Interviewer: The target is a CMP/dCMP-type deaminase domain-containing protein.

Target sequence: MKKTEKDRIPKDQYFLKIAGVVALCGTCPRKKIGAVLVHDGMIVSTGYNGAPRGIDHCDGKVGCRMIEGHCVRTVHAEVNAVVQAAYNGVATSGATLYTQYLPCEHCAKVLINAGVKRIVYSGIYENADNEYTKENLTKAGVKFELLQ

Starting binder: DKEELKEKKEELKELLKKESLTEKEQFDIIALINAINELEYKINGNSQPLVLDSLRLDEDEAKVIFTIREITKDGEKIEKTYTFKQKEDN

Computed backbone of the complex, before any changes:
């Protein structure tokens, strides 16, 4: 006789829910993203998309700044999570990232070099760089998993 | 508004005093930390006076452990660890 996964909340679902709570703090009016880094069952860093410290956020008076279809005012949630870990002196090697969508190709490269080994995301956002991102993650030995 | 900041700080304080937390209350702590940081920046220019340094699940004892760092106005960093038993949602 074995217990099913439905008898308790799996750790991945718990951390995905926390990423969703973090995302609510995102300041980009176009899309709110949260990121949670977990190592050895412990959250070691979080981040949401927002302007750098000391610079006005996009949802205030200044709004978004778009160049070639990309907002250039905000730092992506994934990058913020890695940078916060660095700021606090916490290693990210071996960590799992929890977030809403597969990271963009730029963020994926940062995550690879931060030593992230697994990416769990809860939704699909189709864009042109998804296949390139998956290629790089696969080549780097980083697992990625949609968990709905 | 300064009253909203005061209310959220009190709400966080009350949650941190509990012996047990539901899953929703655990998530509320994270939401409150982020909301307080945004309000502190908006009102007082303080960038991230509260930092969630870690959150750990202790499955063996059914506990959740928060380590929260507070940065005072003098720039001092005060780290506190809060341990709660997990409680089912009602």
């Amino acid at each position: 006789m074995k217990k099913t996964e439905k008898d308790r909340i799996p750790k991945d679902q718990y951390f995905l829910k926390i990423a969703g709570v973090v995302a609510l703090c995102g300041t980009c009016p176009r899309k709110k993203i949260g990121a949670v880094l977990v190592h050895d069952g412990m959250i070691v860093s979080t981040g949401y998309n927002g302007a750098p410290r000391g610079i006005d956020h996009c949802d205030g008076k200044v709004g978004c700044r778009m160049i070639e279809g990309h907002c250039v005012r905000t730092v992506h949630a994934e990058v913020n999570a890695v940078v916060q870990a660095a700021y606090n002196g916490v290693a990210t090697s071996g960590a799992t990232l929890y977030t809403q969508y597969l990271p963009c190709e730029h963020c994926a490269k940062v995550l690879i070099n931060a030593g992230v080994k697994r990416i769990v995301y809860s939704g699909i956002y189709e864009n042109a760089d998804n296949e390139y991102t998956k290629e790089n993650l696969t080549k780097a030995g980083v697992k990625f998993e949609l968990l709905q | 508004d300064k009253e909203e900041l005061k209310e959220k700080k009190e709400e966080l304080k009350e949650l941190l005093k509990k012996e047990s937390l539901t899953e929703k209350e655990q998530f509320d702590i994270i939401a409150l930390i982020n909301a307080i940081n945004e309000l502190e920046y908006k009102i007082n220019g303080n960038s991230q006076p509260l930092v969630l340094d870690s959150l750990r699940l202790d499955e063996d004892e059914a506990k959740v452990i928060f380590t929260i760092r507070e940065i005072t106005k003098d720039g001092e960093k005060i780290e506190k660890t809060y341990t709660f038993k997990q409680k089912e949602d009602n």

Designer: Every structure and binding outcome here comes from computation, with no experimental measurement behind it.

Interviewer: What happens with E23→Q, E38→Y and L57→W in the binder?

Designer: This variant is predicted to be severely damaging. In the starting design, our template, E23 on helix 2 forms a salt bridge with target K17, and E38 hydrogen-bonds to target Y48 and H57. L57, on strand 1, rests against target Y14. The variant has no reliable placement, so the lost charges and added bulk are both suspects.

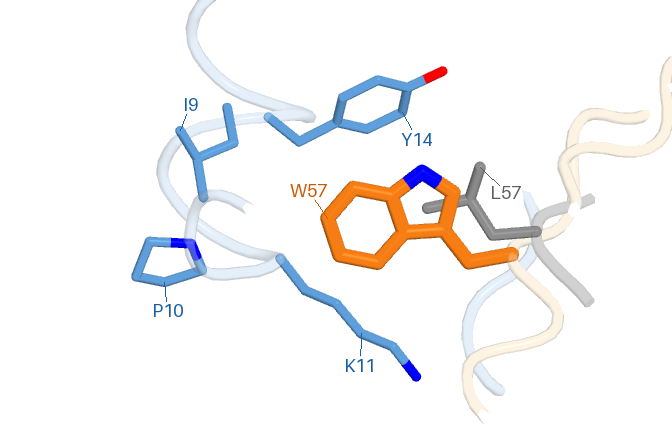
L57→W near target K11 and Y14, with the old side chain gray, the new one orange and target residues blue. Throughout, dashed lines are the polar contacts of just the one model drawn; the discussion ignores those that don't recur across predictions.

Interviewer: What about S54→Y on strand 1?

Designer: It ranks lower. Serine touches target M42, and tyrosine reaches target V44 too. Binder S47 and Q48 gain hydrogen bonds to target R53 and Q84, respectively, while binder E59 loses its salt bridge with target K11. These mixed contacts don't clearly explain the decline.

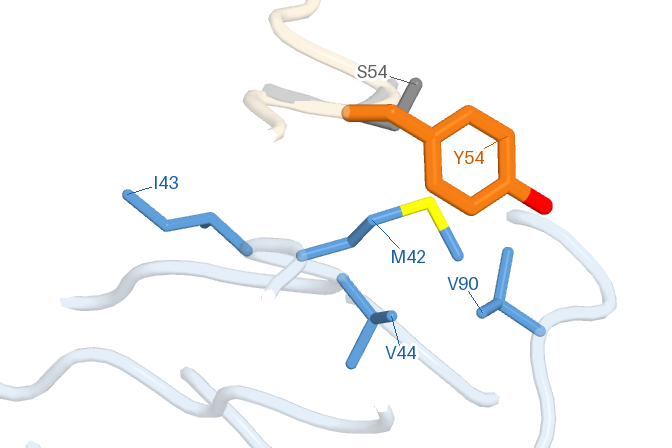
S54→Y beside target M42, I43 and V44.

Interviewer: And Q48→W, D53→H and L55→Y together?

Designer: They are predicted to be deleterious. In a binder loop, W48 lies against target R53, Q84 and Y87, hydrogen-bonding to Q84 where glutamine bonded to R53. Binder position 53 stays peripheral. Y55 adds contacts with target F15 and I18 and a hydrogen bond to target Y14, but loses the backbone hydrogen bond to target I43. The binder shifts, so the larger rings may gain contact at the expense of overall fit.

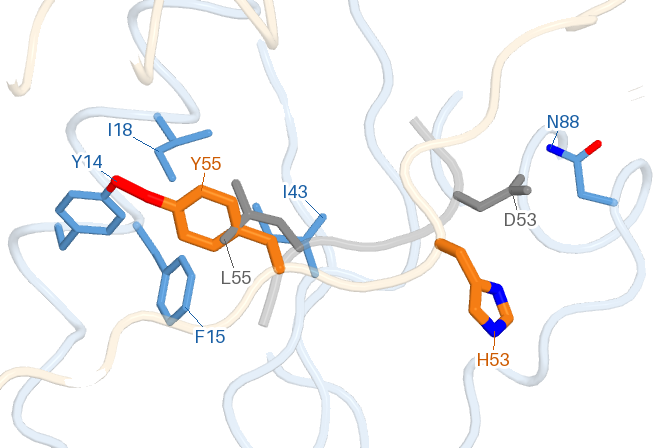
L55→Y and D53→H with target Y14, F15, I18, I43 and N88.

Interviewer: How do N34→I, Y41→R and L55→M fare?

Designer: They are predicted to be beneficial, and this variant becomes the template. On helix 2, N34 touches only target C25, whereas I34 also meets target V22 and Y48, a largely nonpolar patch suited to isoleucine. Y41 hardly engages, but R41 donates hydrogen bonds to the backbone of target A51 and P52 and leans on target H57. M55 preserves leucine's contacts with target Y14 and I43, including the backbone bond. Elsewhere, binder E38 settles against target Y48, though the salt bridge to target K11 goes. The helix changes look helpful, but none is isolated here.

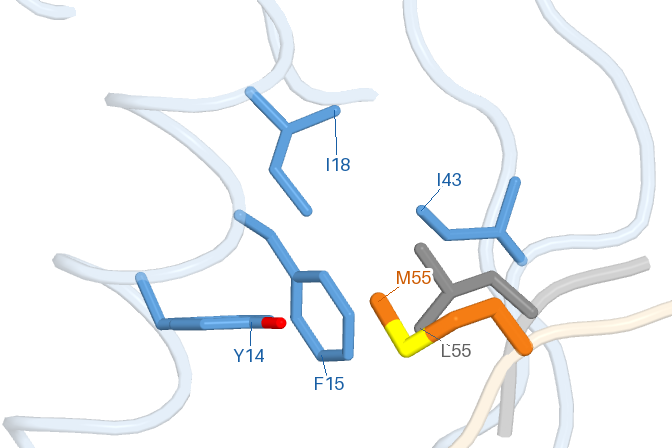
L55→M among target Y14, F15, I18 and I43.

Interviewer: What do Q26→A, Q48→L and L57→D do?

Designer: The variant ranks far lower, with no dependable bound arrangement. In the template, Q26 on helix 2 hydrogen-bonds to target Y14, and Q48 to target Q84. Alanine and leucine side chains cannot make those bonds, and D57 replaces a nonpolar neighbour of target Y14 with a charge. Any of these could contribute.

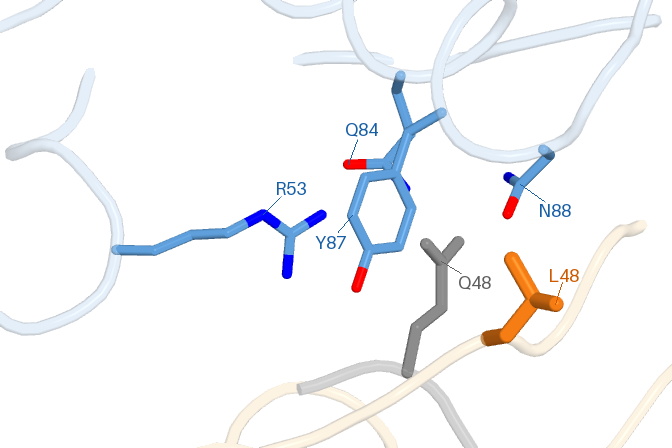
Q48→L overlaid on the template's pose, near target R53, Q84, Y87 and N88.

Interviewer: And L52→I alone?

Designer: It is predicted to be strongly deleterious. L52, on strand 1, only grazes target I43, yet with isoleucine the binder cannot be placed with confidence. The contacts don't explain this; branching nearer the backbone might disturb the binder's own packing.

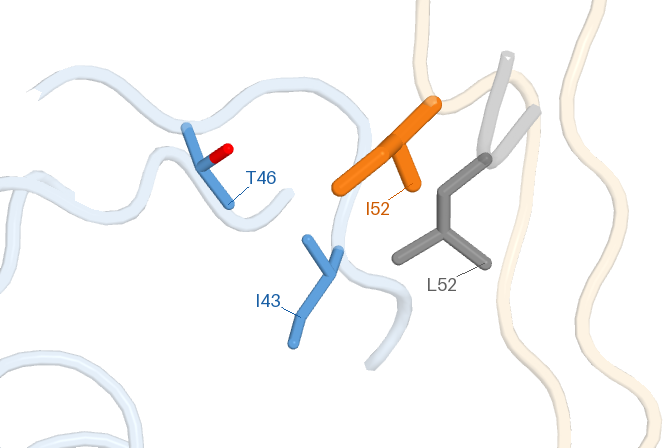
L52→I overlaid on the template's pose, near target I43 and T46.

Interviewer: What about E38→I, R41→M and M55→I?

Designer: That combination ranks lower. I38 touches target T27 but gives up glutamate's hydrogen bonds to target Y48 and H57. M41 meets target G54 instead of bonding to the backbone of that loop. I55 keeps the backbone bond to target I43 but loses target Y14. Both the missing polar bonds and the shorter reach at binder position 55 are plausible costs.

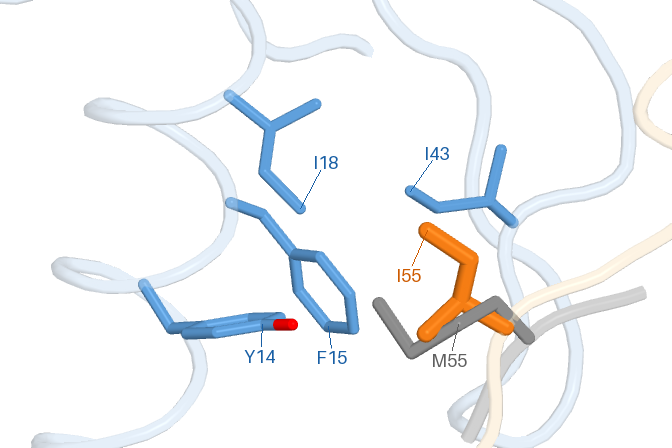
M55→I among target Y14, F15, I18 and I43.

Interviewer: How does a variant with E23→F, A31→H and L57→M compare?

Designer: It is predicted to be highly damaging, and its position on the target is uncertain. F23 cannot keep the salt bridge to target K17. H31 adds bulk on helix 2 where alanine just brushes target V21 and C25, and M57 alters a contact with target Y14. Their effects can't be separated.

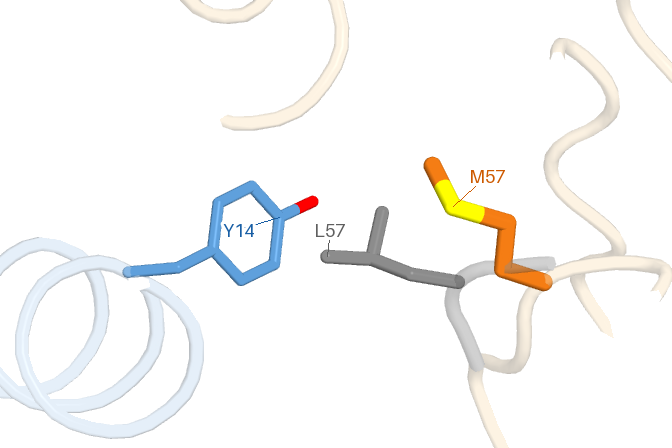
L57→M overlaid on the template's pose, beside target Y14.

Interviewer: And I30→R, Q48→T and L57→F?

Designer: These rank far below the template, with no trustworthy complex to inspect. I30, on helix 2, sits against target I18, a nonpolar spot that probably suits arginine poorly. T48 may be too short to reach target Q84 as glutamine does, and F57 may fit target Y14 less well than leucine.

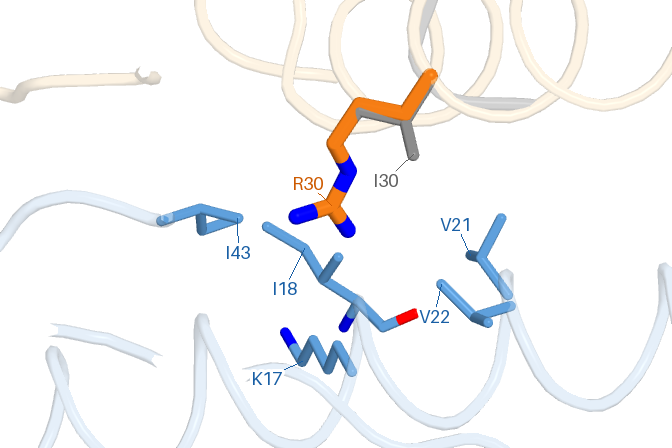
I30→R overlaid on the template's pose, near target K17, I18, V21 and V22.

Interviewer: What follows from I34→V, S47→Q and V51→A?

Designer: The set is predicted to be strongly deleterious. V34 keeps target C25 and Y48 but loses V22. In the binder loop, Q47 lacks serine's hydrogen bond to target R53, and on strand 1, A51 scarcely reaches target N88, which valine rests against. Binder R41 also loses its bond to target A51. Several small losses may add up.

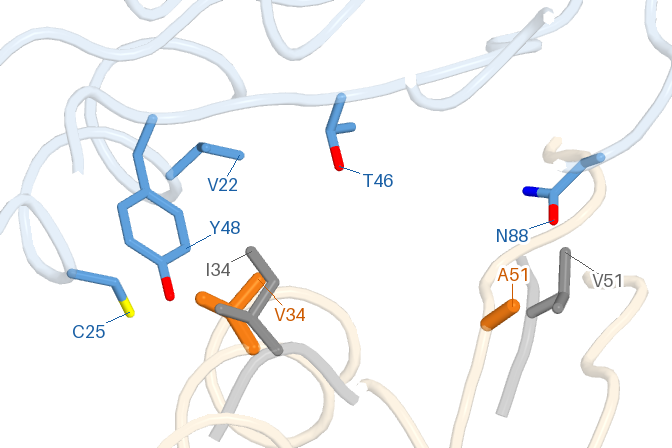
I34→V and V51→A with target V22, C25, Y48 and N88.

Interviewer: What about M55→D?

Designer: It ranks much lower. Methionine nestles against target Y14 and I43 while its backbone bonds to I43; with aspartate, no convincing arrangement emerges. Burying a short, charged side chain on that hydrophobic surface is probably costly.

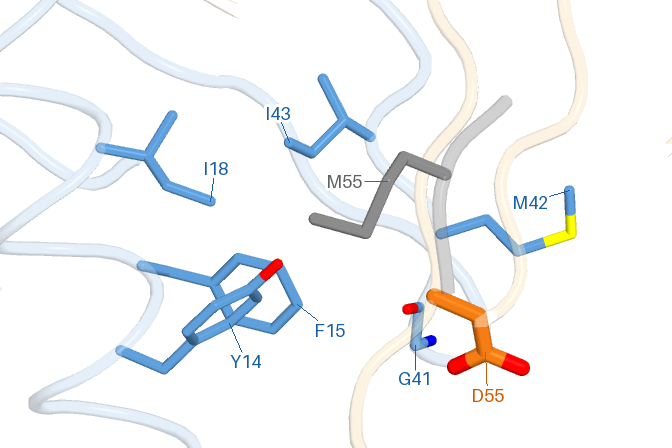
M55→D near target Y14, I18, M42 and I43.

Interviewer: And F27→S, R41→F and R69→Y?

Designer: Together they are predicted to be very damaging. F27, on helix 2, spans target Y14, K17, I18 and V21, while serine retains only V21. F41 lies against target R53 and G54, but its ring cannot replace arginine's hydrogen bonds. Position 69, on binder strand 2, goes from skimming target N88 to no lasting contact. The helix changes seem the likelier causes.

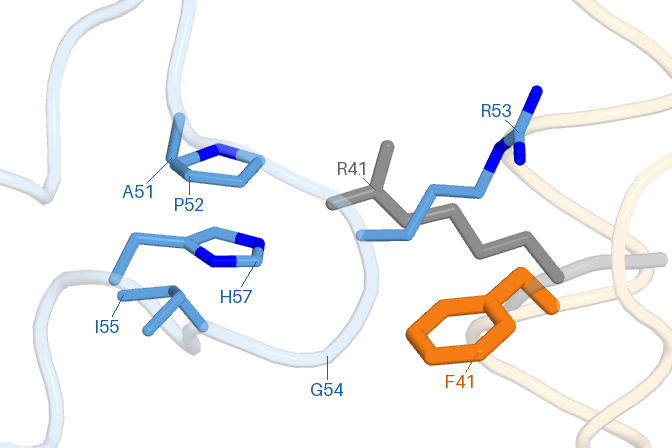
R41→F beside target A51, P52, R53, G54 and H57.

Interviewer: How does I34→V do by itself?

Designer: It ranks lower. Valine again keeps target C25 and Y48 while losing V22, and binder E38 no longer presses against target Y48. Isoleucine's extra carbon apparently helps fill this patch. The drop is smaller than with S47→Q and V51→A included, suggesting that one or both add a cost.

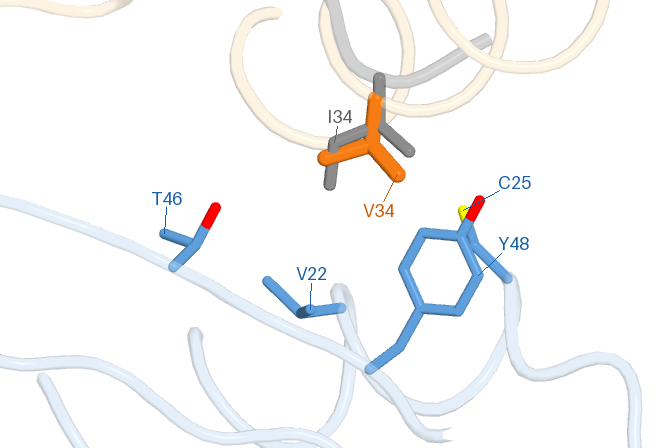
I34→V among target V22, C25 and Y48.

Interviewer: And E38→Q?

Designer: This change is predicted to be advantageous and is carried into the template. Glutamate hydrogen-bonds to target Y48 and H57. Glutamine keeps the bond and close contact with Y48, but exchanges H57 for the backbone of target C25. Its amide can donate a hydrogen bond to a backbone carbonyl, which charged glutamate cannot. That, or the easier burial of a neutral group, may explain the gain.

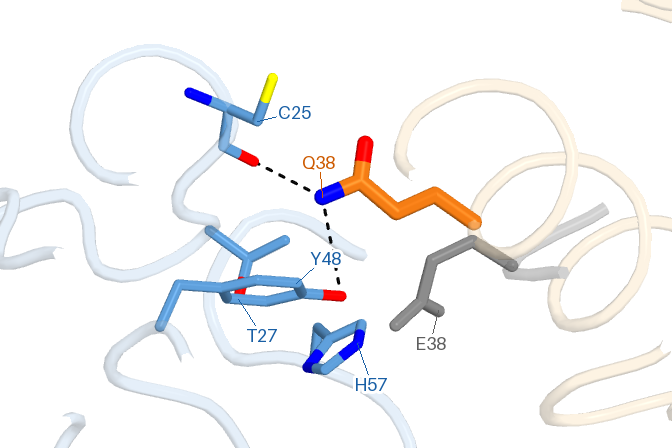
E38→Q with target C25, T27, Y48 and H57.

Interviewer: What does S54→G do?

Designer: The variant ranks far lower. In this template, S54 has only a glancing contact with target I43, yet glycine leaves the binder without a reliable placement. Contacts offer little explanation. Glycine's flexibility may loosen strand 1 next to its backbone bond with the target.

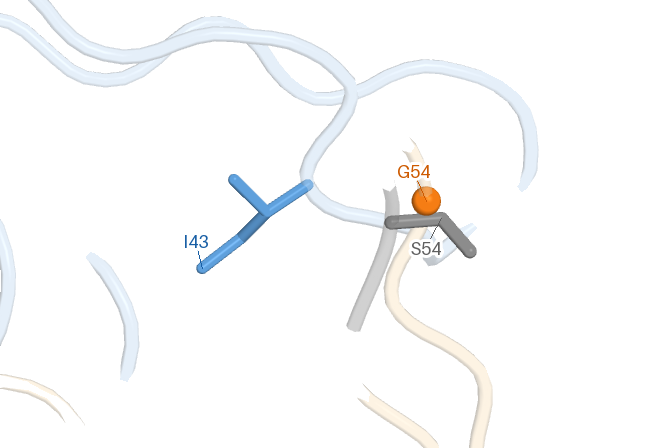
S54→G overlaid on the template's pose, beside target I43.

Interviewer: What about R41→V, R56→M and L57→Y?

Designer: They are predicted to be severely deleterious. In this template, R41 hydrogen-bonds to target H57 and the backbone of target A51, P52 and I55; valine merely brushes target G54. On strand 1, M56 keeps arginine's contact with target M42. Y57 retains target Y14, adds target K11 and bonds to the backbone of target I9. Losing the R41 network plausibly outweighs those additions, though that change isn't isolated.

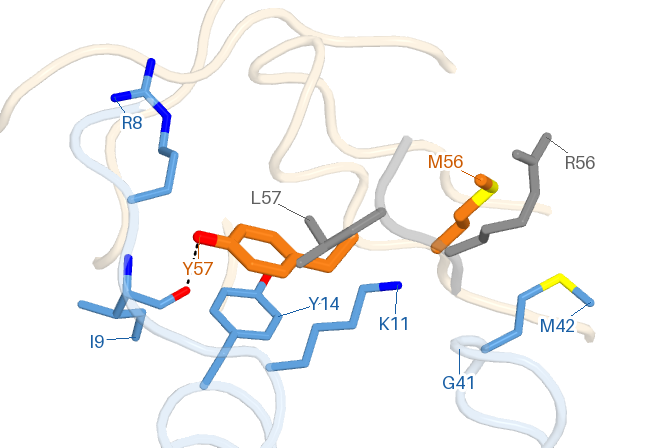
L57→Y and R56→M with target I9, K11, Y14 and M42.

Interviewer: Which design ranks highest overall?

Designer: The one carrying N34→I, E38→Q, Y41→R and L55→M. It ranks far higher than the start, and its interface is predicted with confidence.

Final sequence: DKEELKEKKEELKELLKKESLTEKEQFDIIALIIAINQLERKINGNSQPLVLDSMRLDEDEAKVIFTIREITKDGEKIEKTYTFKQKEDN

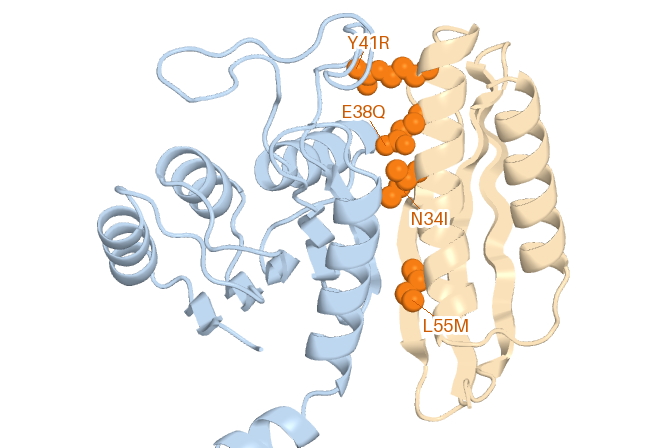
The whole final complex, with the target pale blue, the binder pale orange and side chains that differ from the start as orange spheres.

Interviewer: What does this target want from a binder?

Designer: The predictions favor a hydrophobic face on binder helix 2: aromatic F27 across target Y14, K17, I18 and V21, I30 against target I18, and isoleucine rather than valine at 34 to reach target V22. Polar residues flank that face. At one end, E23 pairs with target K17 and Q26 bonds to target Y14. At the other, neutral Q38 and long R41 offer hydrogen bonds to the target's backbone.

On binder strand 1, they favor a nonpolar residue such as methionine at 55, touching target Y14 and I43 with its backbone bond intact. L57 also covers target Y14; every variant replacing it ranks far lower, though always with other changes. In the binder loop, polar S47 and Q48 engage target R53 and Q84.

They disfavor aspartate at binder position 55, glycine or tyrosine at 54, and isoleucine at 52, as well as combinations that strip away F27's ring or R41's hydrogen bonds. Larger aromatic side chains can add contacts while the design still ranks lower, so the predictions favor filling gaps while preserving hydrogen bonds to the target's backbone.